Researcher: The target is plasmid stabilization protein, from bacteria.
Target sequence: MKFIIRSTARQDILNQFIYLIDQGVPNVASRFVDAVDETISRLTKQPNIGMPKKLKNPRLQGIRKWPVKGFEVVWIYYLVTKDALRVIRVLHGKRDINRILDSERD
Starting binder, our first parent sequence: DEDEDEDEEIEFEDEDDENEEEEEEAYKEALALLLELIQELEDSGNSSWASKMSKILPIIKPYSKNIKRIKFFLNIMIGIALELLQ

In silico complex, binder last:
Amino acid sequence: MKFIIRSTARQDILNQFIYLIDQGVPNVASRFVDAVDETISRLTKQPNIGMPKKLKNPRLQGIRKWPVKGFEVVWIYYLVTKDALRVIRVLHGKRDINRILDSERD
Amino acid sequence: DEDEDEDEEIEFEDEDDENEEEEEEAYKEALALLLELIQELEDSGNSSWASKMSKILPIIKPYSKNIKRIKFFLNIMIGIALELLQ
Repeated sequence: MKFIIRSTARQDILNQFIYLIDQGVPNVASRFVDAVDETISRLTKQPNIGMPKKLKNPRLQGIRKWPVKGFEVVWIYYLVTKDALRVIRVLHGKRDINRILDSERD
Repeated sequence: DEDEDEDEEIEFEDEDDENEEEEEEAYKEALALLLELIQELEDSGNSSWASKMSKILPIIKPYSKNIKRIKFFLNIMIGIALELLQ
């Protein structure tokens, strides 16, 4: 199965990376991006392991979440289509996830 | 089951073969594209992301033994730049 990382999710990943750089831990930042890649790779092989999440937004019906390996406070939110695993957002668990995803546009 | 030996040679040639040269060339092409896109982001007023990407590049190893990491990083950054420039 292919994967597609949506533009907002790409920004999520890089903003977390830059945050870690700014905190003085560039080796952790590099491992975070590796962990995101590794976790997405696992999800493309086992897309149904993610937990379904109920949202009011009909555009994200069927969305699932799965934690980033080794960085479990950060969650990958994704949809599965016939052709691809679509990474919608990569969000820290302390954020207001329902508000963010219910207002998601594309 | 897998009688496609000629088509599978790509997956095993990161060792010491011409595949290593091809991956290095593909990396150089992707890096060159990203550098052009960073300049276009600056020129179009998207200097925030241009600055962020310029900060990231020296930290990731340009053509390390971990080509998968480099490819993933470049793909993410190129994708952001292309979306912003639409």
Poses, contacts and binding effects here are all computed; none has been measured.

Researcher: Round 1 pairs two substitutions on the binder's third helix: Arg69 to Glu and Phe72 to Lys. Arg69 packs on the target's Asp34 and forms a salt bridge with it. Phe72 packs on the target's Phe3, Ile5, Val33 and Asp37. How does the variant compare with the parent sequence?

Modeller: It is predicted to bind far more weakly, so the parent sequence stays. The model finds no dependable placement for either new side chain. A likely reason is charge: Glu69 would face an acidic residue, and Lys72 would replace an aromatic ring among hydrophobic residues. The pair can't say which matters more.

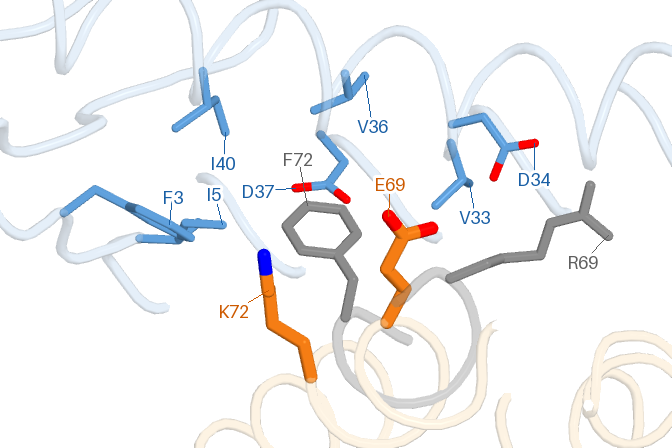
Arg69 to Glu and Phe72 to Lys laid onto the earlier pose, near target residues Asp34, Phe3, Ile5 and Val33 (old side chains gray, new ones orange, target blue). The close-ups each come from a single predicted structure, whose polar contacts are dashed; some don't hold up in repeat predictions, and the text doesn't count them.

Researcher: Round 2 stays on the third helix, with Phe73 to Leu and Ile80 to Arg. Phe73 packs on the target's Leu14, Phe17 and Val33; Ile80 packs on its Arg10, Gln11 and Leu14. What is the net effect?

Modeller: A net gain in predicted binding, and both substitutions carry forward. Leu73 keeps Phe17 and Val33 but gives up Leu14. Arg80 keeps Gln11 and Leu14. Elsewhere, the binder's Phe72 adds Ile40 and its Glu83 hydrogen-bonds to Ser7, while Lys52 loses a hydrogen bond to Asn15. Perhaps the smaller Leu73 simply fits better, but the two changes aren't separated.

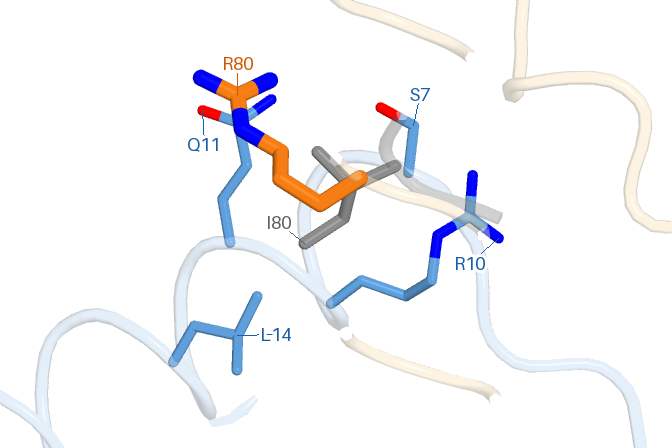
Ile80 to Arg, beside target residues Ser7, Arg10, Gln11 and Leu14.

Researcher: Round 3 combines Glu8 to Ile, in an N-terminal loop with no steady target contact, and Arg69 to His, which replaces the salt bridge partner of the target's Asp34. Does recognition change?

Modeller: Recognition is predicted to improve, and both substitutions join the parent sequence. His69 packs on the target's Asp34, Asp37 and Glu38, and hydrogen-bonds to the last two; its backbone also hydrogen-bonds to Asp34. A polar ring that can carry positive charge plausibly suits this acidic patch. Ile8 still touches nothing steadily, so its share is unclear.

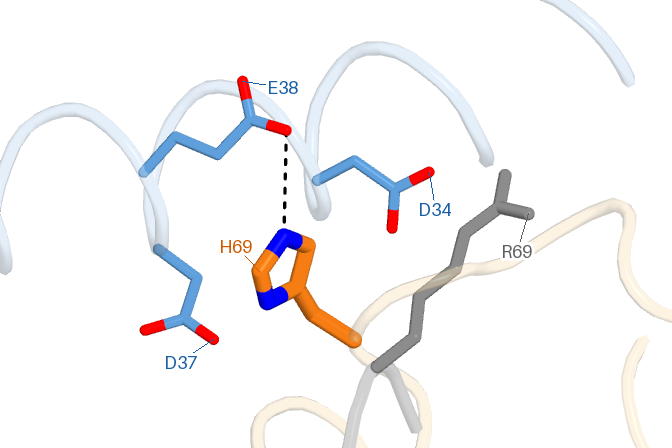
Arg69 to His, beside target residues Asp34, Asp37 and Glu38.

Researcher: Round 4 tries Lys52 to Val on the second helix with Phe72 to Lys on the third. Lys52 now packs on the target's Ile18. Phe72 packs on Phe3, Ile5, Val33, Val36, Asp37 and Ile40. Tighter or weaker?

Modeller: Far weaker, by prediction, and the parent sequence is kept. Neither new residue gets a trustworthy pose. Lys72 has now appeared in two poor variants, which fits the idea that a charged chain is unwelcome among those hydrophobic residues. Val52 can't be judged from this pair.

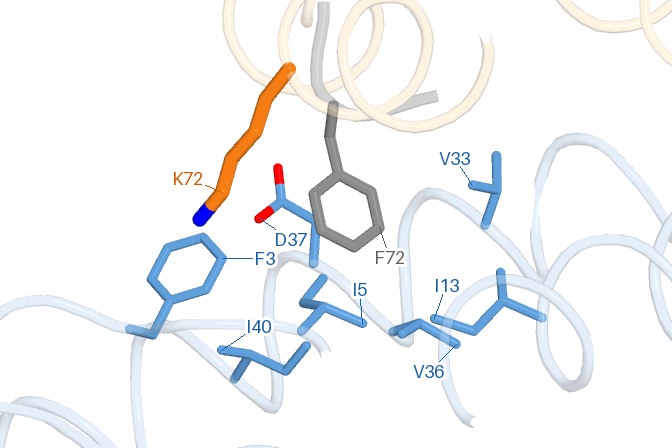
Phe72 to Lys laid onto the earlier pose, near target residues Phe3, Ile5, Val33, Val36 and Ile40.

Researcher: Round 5 keeps position 72 aromatic: Phe72 to Trp, with His69 to Asn. Phe72 has the hydrophobic contacts just listed, and His69 its contacts with Asp34, Asp37 and Glu38. What is the net effect?

Modeller: A large net loss in predicted binding; the parent sequence stands. The interface is no longer placed with confidence. Trp is bulkier than Phe and may not fit the same space, but Asn69 changes the acidic side at the same time, so the blame can't be divided.

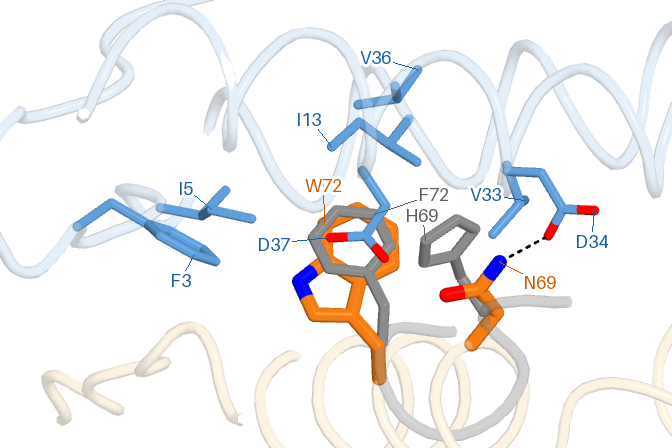
Phe72 to Trp and His69 to Asn, near target residues Phe3, Ile5, Val33, Asp34 and Asp37.

Researcher: Round 6 puts aliphatic residues at the same two positions, His69 to Val and Phe72 to Ile. The contacts at stake are the same. How is recognition affected?

Modeller: It is predicted to worsen greatly, so neither change is kept. Again there is no reliable pose. Val69 cannot offer side-chain hydrogen bonds to the target's acidic residues, and Ile72 lacks an aromatic ring. Either loss could contribute.

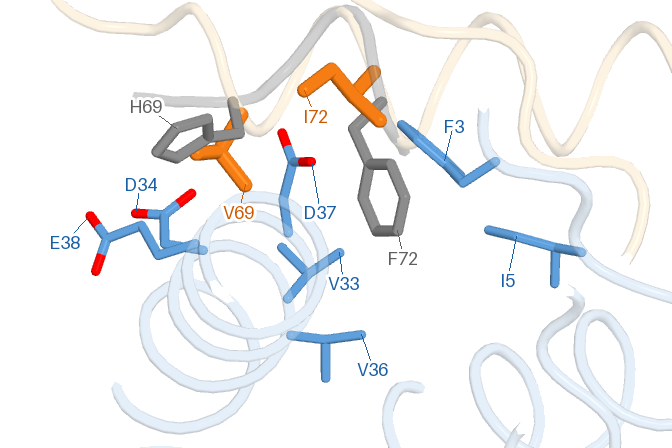
His69 to Val and Phe72 to Ile laid onto the earlier pose, near target residues Phe3, Val33, Asp34, Asp37 and Glu38.

Researcher: Round 7 moves off the contact surface: Ser48 to Lys, on the second helix, and Tyr63 to Glu, in the loop before the third. Neither old residue has a steady target contact. Does binding shift?

Modeller: Predicted binding is about the same, and the parent sequence is retained. Lys48 and Glu63 also make no steady contact, which probably explains the small effect. The one gain is that the binder's Glu83 packs on the target's Ser7.

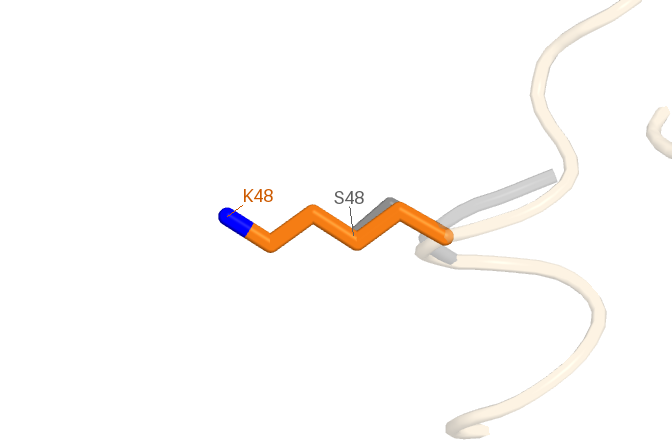
Ser48 to Lys, with no target residue close enough to be drawn.

Researcher: Round 8 has Phe12 to Tyr, in the N-terminal loop, and Glu83 to Ser, late in the third helix. Phe12 has no steady contact. Glu83 hydrogen-bonds to the target's Ser7 and forms a salt bridge with its Arg10. Tighter or weaker?

Modeller: Neither, by prediction: the variant roughly matches the parent sequence, which stays. Tyr12 packs on the target's Phe3 and Ser41 and hydrogen-bonds to Asp37. Ser83 keeps the Ser7 hydrogen bond but loses the salt bridge. Those gains and losses may offset each other.

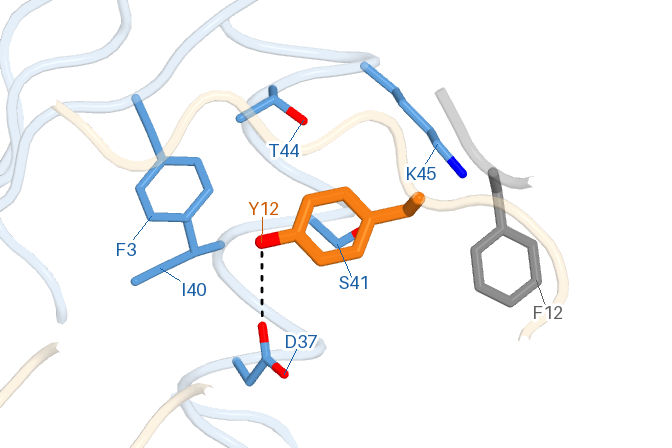
Phe12 to Tyr, with the old binder laid onto the new pose, beside target residues Phe3, Asp37 and Ser41.

Researcher: Round 9 pairs Ile8 to Val, in the loop, with Met77 to Asp, on the third helix. Ile8 has no steady contact, and Met77 only grazes the target's Leu14. What is the net effect?

Modeller: A large net loss in predicted binding, so the parent sequence is unchanged. No confident placement remains for either residue. Asp77 would bring a negative charge close to hydrophobic Leu14, the likelier problem of the two, though the pair doesn't prove it.

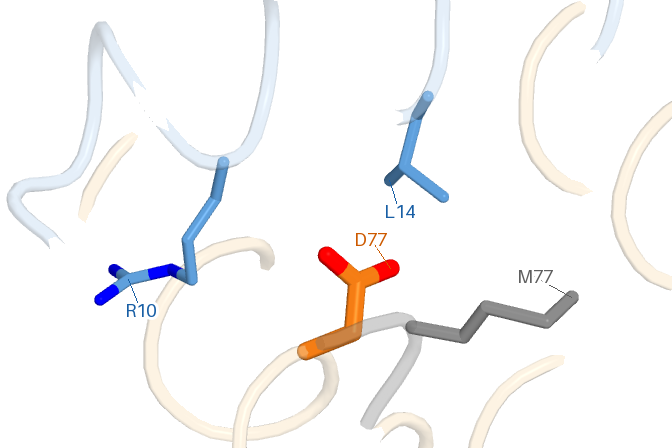
Met77 to Asp laid onto the earlier pose, near target residues Arg10 and Leu14.

Researcher: Round 10 makes two conservative substitutions on the third helix, Phe72 to Tyr and Ile76 to Val. Phe72 has its usual hydrophobic neighbours. Ile76 packs on the target's Ile5, Arg10, Ile13 and Leu14. Does recognition hold?

Modeller: No, it is predicted to worsen greatly, and the parent sequence remains. The pose is lost at both positions. Tyr72 adds a polar hydroxyl and Val76 is smaller than Ile; either might disturb the packing, and this round can't choose between them.

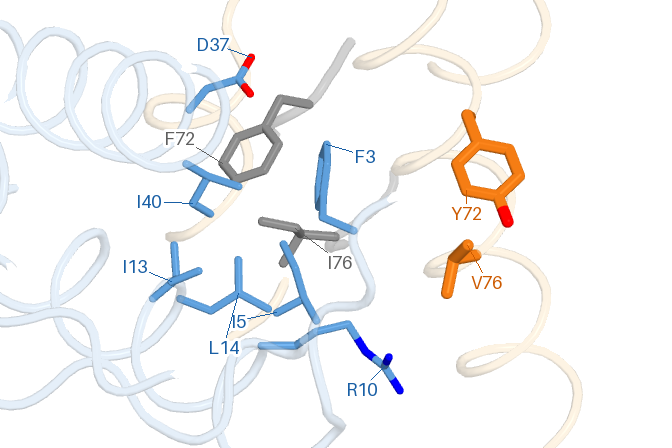
Phe72 to Tyr and Ile76 to Val laid onto the earlier pose, near target residues Phe3, Ile5, Ile13 and Leu14.

Researcher: Round 11 has Ile10 to Leu, in the N-terminal loop, and Ile56 to Ala, on the second helix. Ile10 has no steady contact; Ile56 packs on the target's Phe17 and Ile18. How does the variant compare?

Modeller: It is expected to bind about as well as the parent sequence, which is kept. Leu10 packs on the target's Arg10, and the two backbones hydrogen-bond at Ile5. Ala56 keeps Phe17 but loses Ile18, as its small size would suggest. The new loop contacts may make up for that.

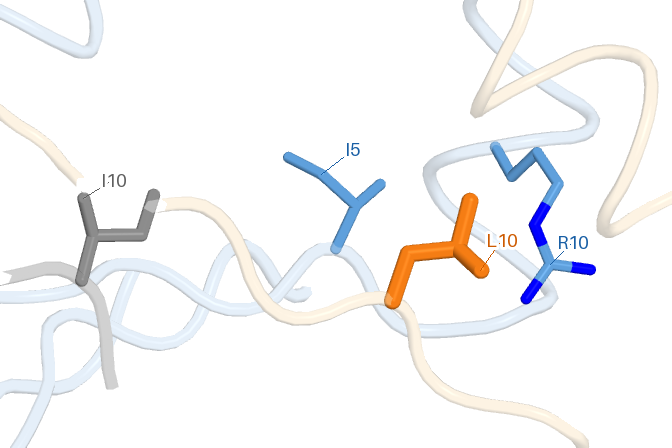
Ile10 to Leu, with the old binder laid onto the new pose, beside target residues Ile5 and Arg10.

Researcher: Round 12 returns to Phe72 to Tyr, now with Leu73 to Val. Leu73 packs on the target's Phe17 and Val33. What is the net effect?

Modeller: Another large net loss in predicted binding; neither substitution is adopted. There is no dependable pose to read. Tyr72 has failed with two different partners, so its added polarity is a reasonable suspect, but the smaller Val73 may also cost packing.

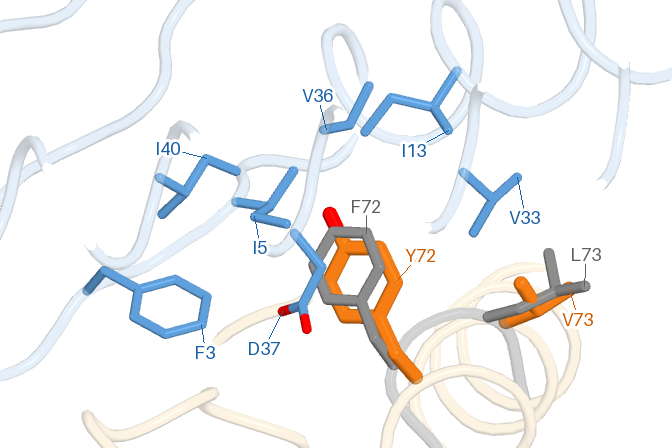
Phe72 to Tyr and Leu73 to Val, near target residues Phe3, Ile5, Ile13, Val33 and Ile40.

Researcher: Round 13 tries Trp49 to Leu on the second helix and Arg80 to Asn on the third. Trp49 packs on the target's Leu14. Arg80 packs on Gln11 and Leu14 and hydrogen-bonds to Gln11. How does recognition respond?

Modeller: It is predicted to worsen greatly, so the parent sequence stays. Leu49 hardly reaches Leu14. Asn80 packs on Arg10 and Leu14 but loses Gln11. His69 also swaps its hydrogen bonds to Asp37 and Glu38 for one to Asp34. Both replacements are smaller, which may explain the thinner contact.

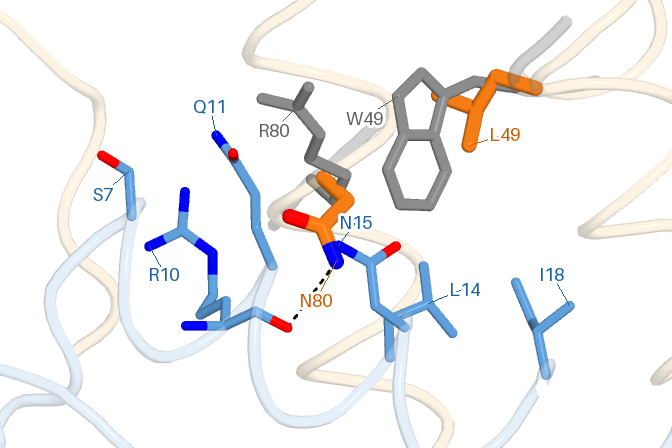
Trp49 to Leu and Arg80 to Asn, beside target residues Arg10, Gln11, Leu14 and Asn15.

Researcher: Round 14 tests Arg80 to Val, with Glu9 to Gln in the N-terminal loop. Arg80 has the contacts just described; Glu9 has none that is steady. Tighter or weaker?

Modeller: About equal, by prediction, with no change to the parent sequence. Val80 packs on the target's Arg10, Gln11 and Leu14, though without a hydrogen bond to Gln11. Gln9 only brushes Ile4 and Arg10. Hydrophobic packing may stand in for Arg80's polar contact.

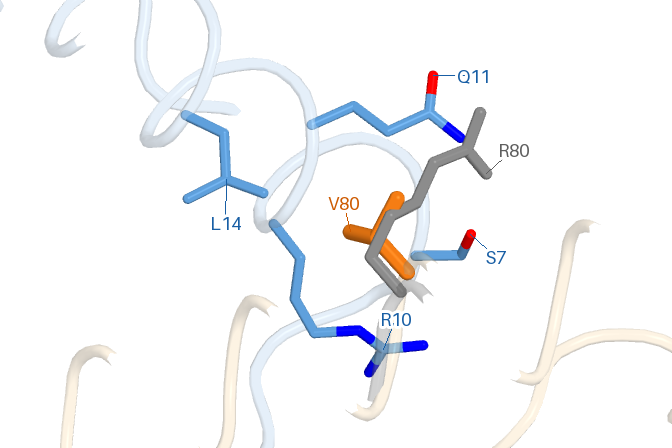
Arg80 to Val, beside target residues Ser7, Arg10, Gln11 and Leu14.

Researcher: Round 15 puts Phe back at position 73, as Leu73 to Phe, together with Glu83 to Ser. Leu73 packs on Phe17 and Val33; Glu83 contacts Ser7 and Arg10. What is the net effect?

Modeller: A large net loss in predicted binding, and the parent sequence holds. Neither residue is confidently placed. Since Ser83 came through round 8 without a clear penalty, the bulkier Phe73 is the stronger suspect, though not an isolated one.

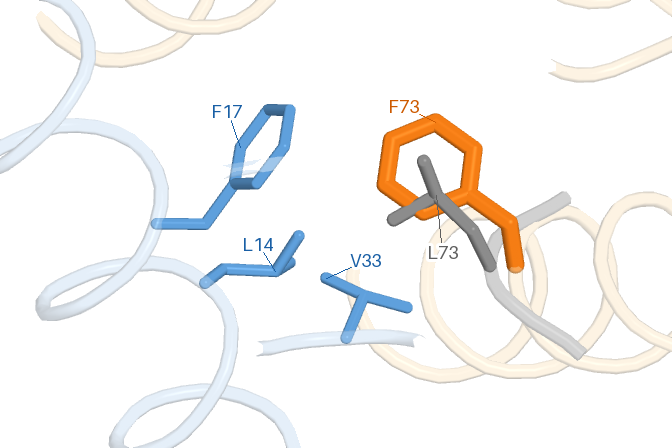
Leu73 to Phe, near target residues Leu14, Phe17 and Val33.

Researcher: Round 16 combines Lys55 to His, on the second helix, with Glu83 to Ser. Lys55 forms a salt bridge with the target's Asp22, and Glu83 contacts Ser7 and Arg10 as before. Does recognition change?

Modeller: It is predicted to worsen greatly; neither substitution is carried forward. His55 just brushes Ile21, and the Asp22 salt bridge is gone, a plausible cause. Ser83 hydrogen-bonds to Arg10 rather than Ser7. The binder's Tyr63 gains Pro26 and Asn27, but Ile59 loses Phe17 and Pro26.

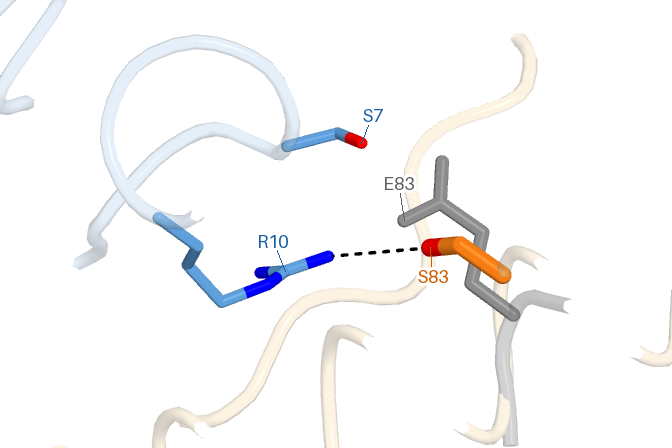
Glu83 to Ser, beside target residues Ser7 and Arg10.

Researcher: Round 17 uses Glu83 to Ser again, with Ser64 to Met in the loop before the third helix. Ser64 has no steady contact. How does this variant compare with the parent sequence?

Modeller: It is predicted to bind far more tightly, and both substitutions are adopted. Met64 packs on the target's Ser30, and the neighbouring Tyr63 packs on Pro26 and Asn27. Ser83 hydrogen-bonds to Ser7 without the Arg10 salt bridge. Met64's larger side chain may help by extending contact here, but the pair leaves its share uncertain.

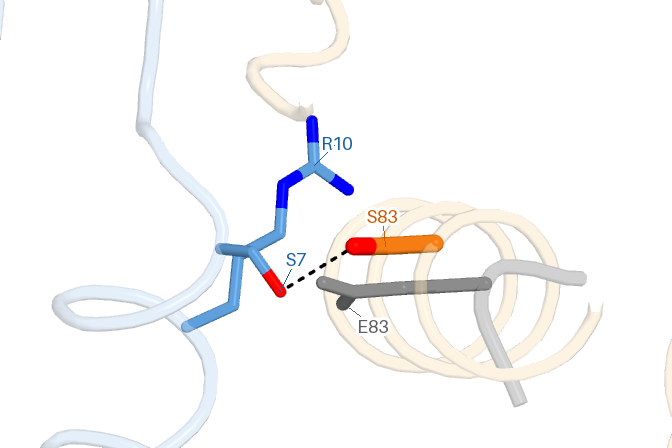
Glu83 to Ser, beside target residues Ser7 and Arg10.

Researcher: So which sequence is the overall best?

Modeller: The round 17 variant, predicted to bind far better than the starting binder. It carries Ile8, Met64, His69, Leu73, Arg80 and Ser83.
Final binder sequence: DEDEDEDIEIEFEDEDDENEEEEEEAYKEALALLLELIQELEDSGNSSWASKMSKILPIIKPYMKNIKHIKFLLNIMIGRALSLLQ

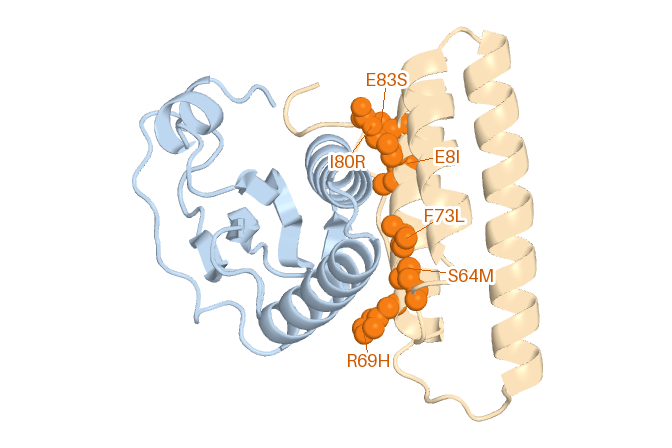
The whole final complex, with the target pale blue, the binder pale orange, and side chains that differ from the start as orange spheres.

Researcher: What does this target want from a binder?

Modeller: The predictions favor a hydrophobic core on the third helix, edged by polar contacts. Phe72 sits at its centre, against the target's Phe3, Ile5, Val33, Val36 and Ile40. Lys, Trp, Ile and Tyr all accompany large predicted losses there, though never alone, so keeping Phe is the safest reading. Leu is the best-supported choice at 73, facing Phe17 and Val33; Phe and Val both appear in poor variants. Ile76 and Met77 are best left hydrophobic, with the same caution about paired changes.

Researcher: And around that core?

Modeller: At 69, His suits the acidic Asp34, Asp37 and Glu38 best so far. Glu, Asn and Val all did poorly, but always beside a changed Phe72. On the second helix, keep Trp49 against Leu14 and Lys55 opposite Asp22. Position 56 seems more forgiving, since Ala was tolerated beside Leu10. Position 80 accepts Arg or Val, while Asn is doubtful. Ser83 is acceptable in some pairings, and Met64 is a promising way to reach Ser30. Above all, avoid placing charge in the hydrophobic core, or acidic groups against the acidic patch.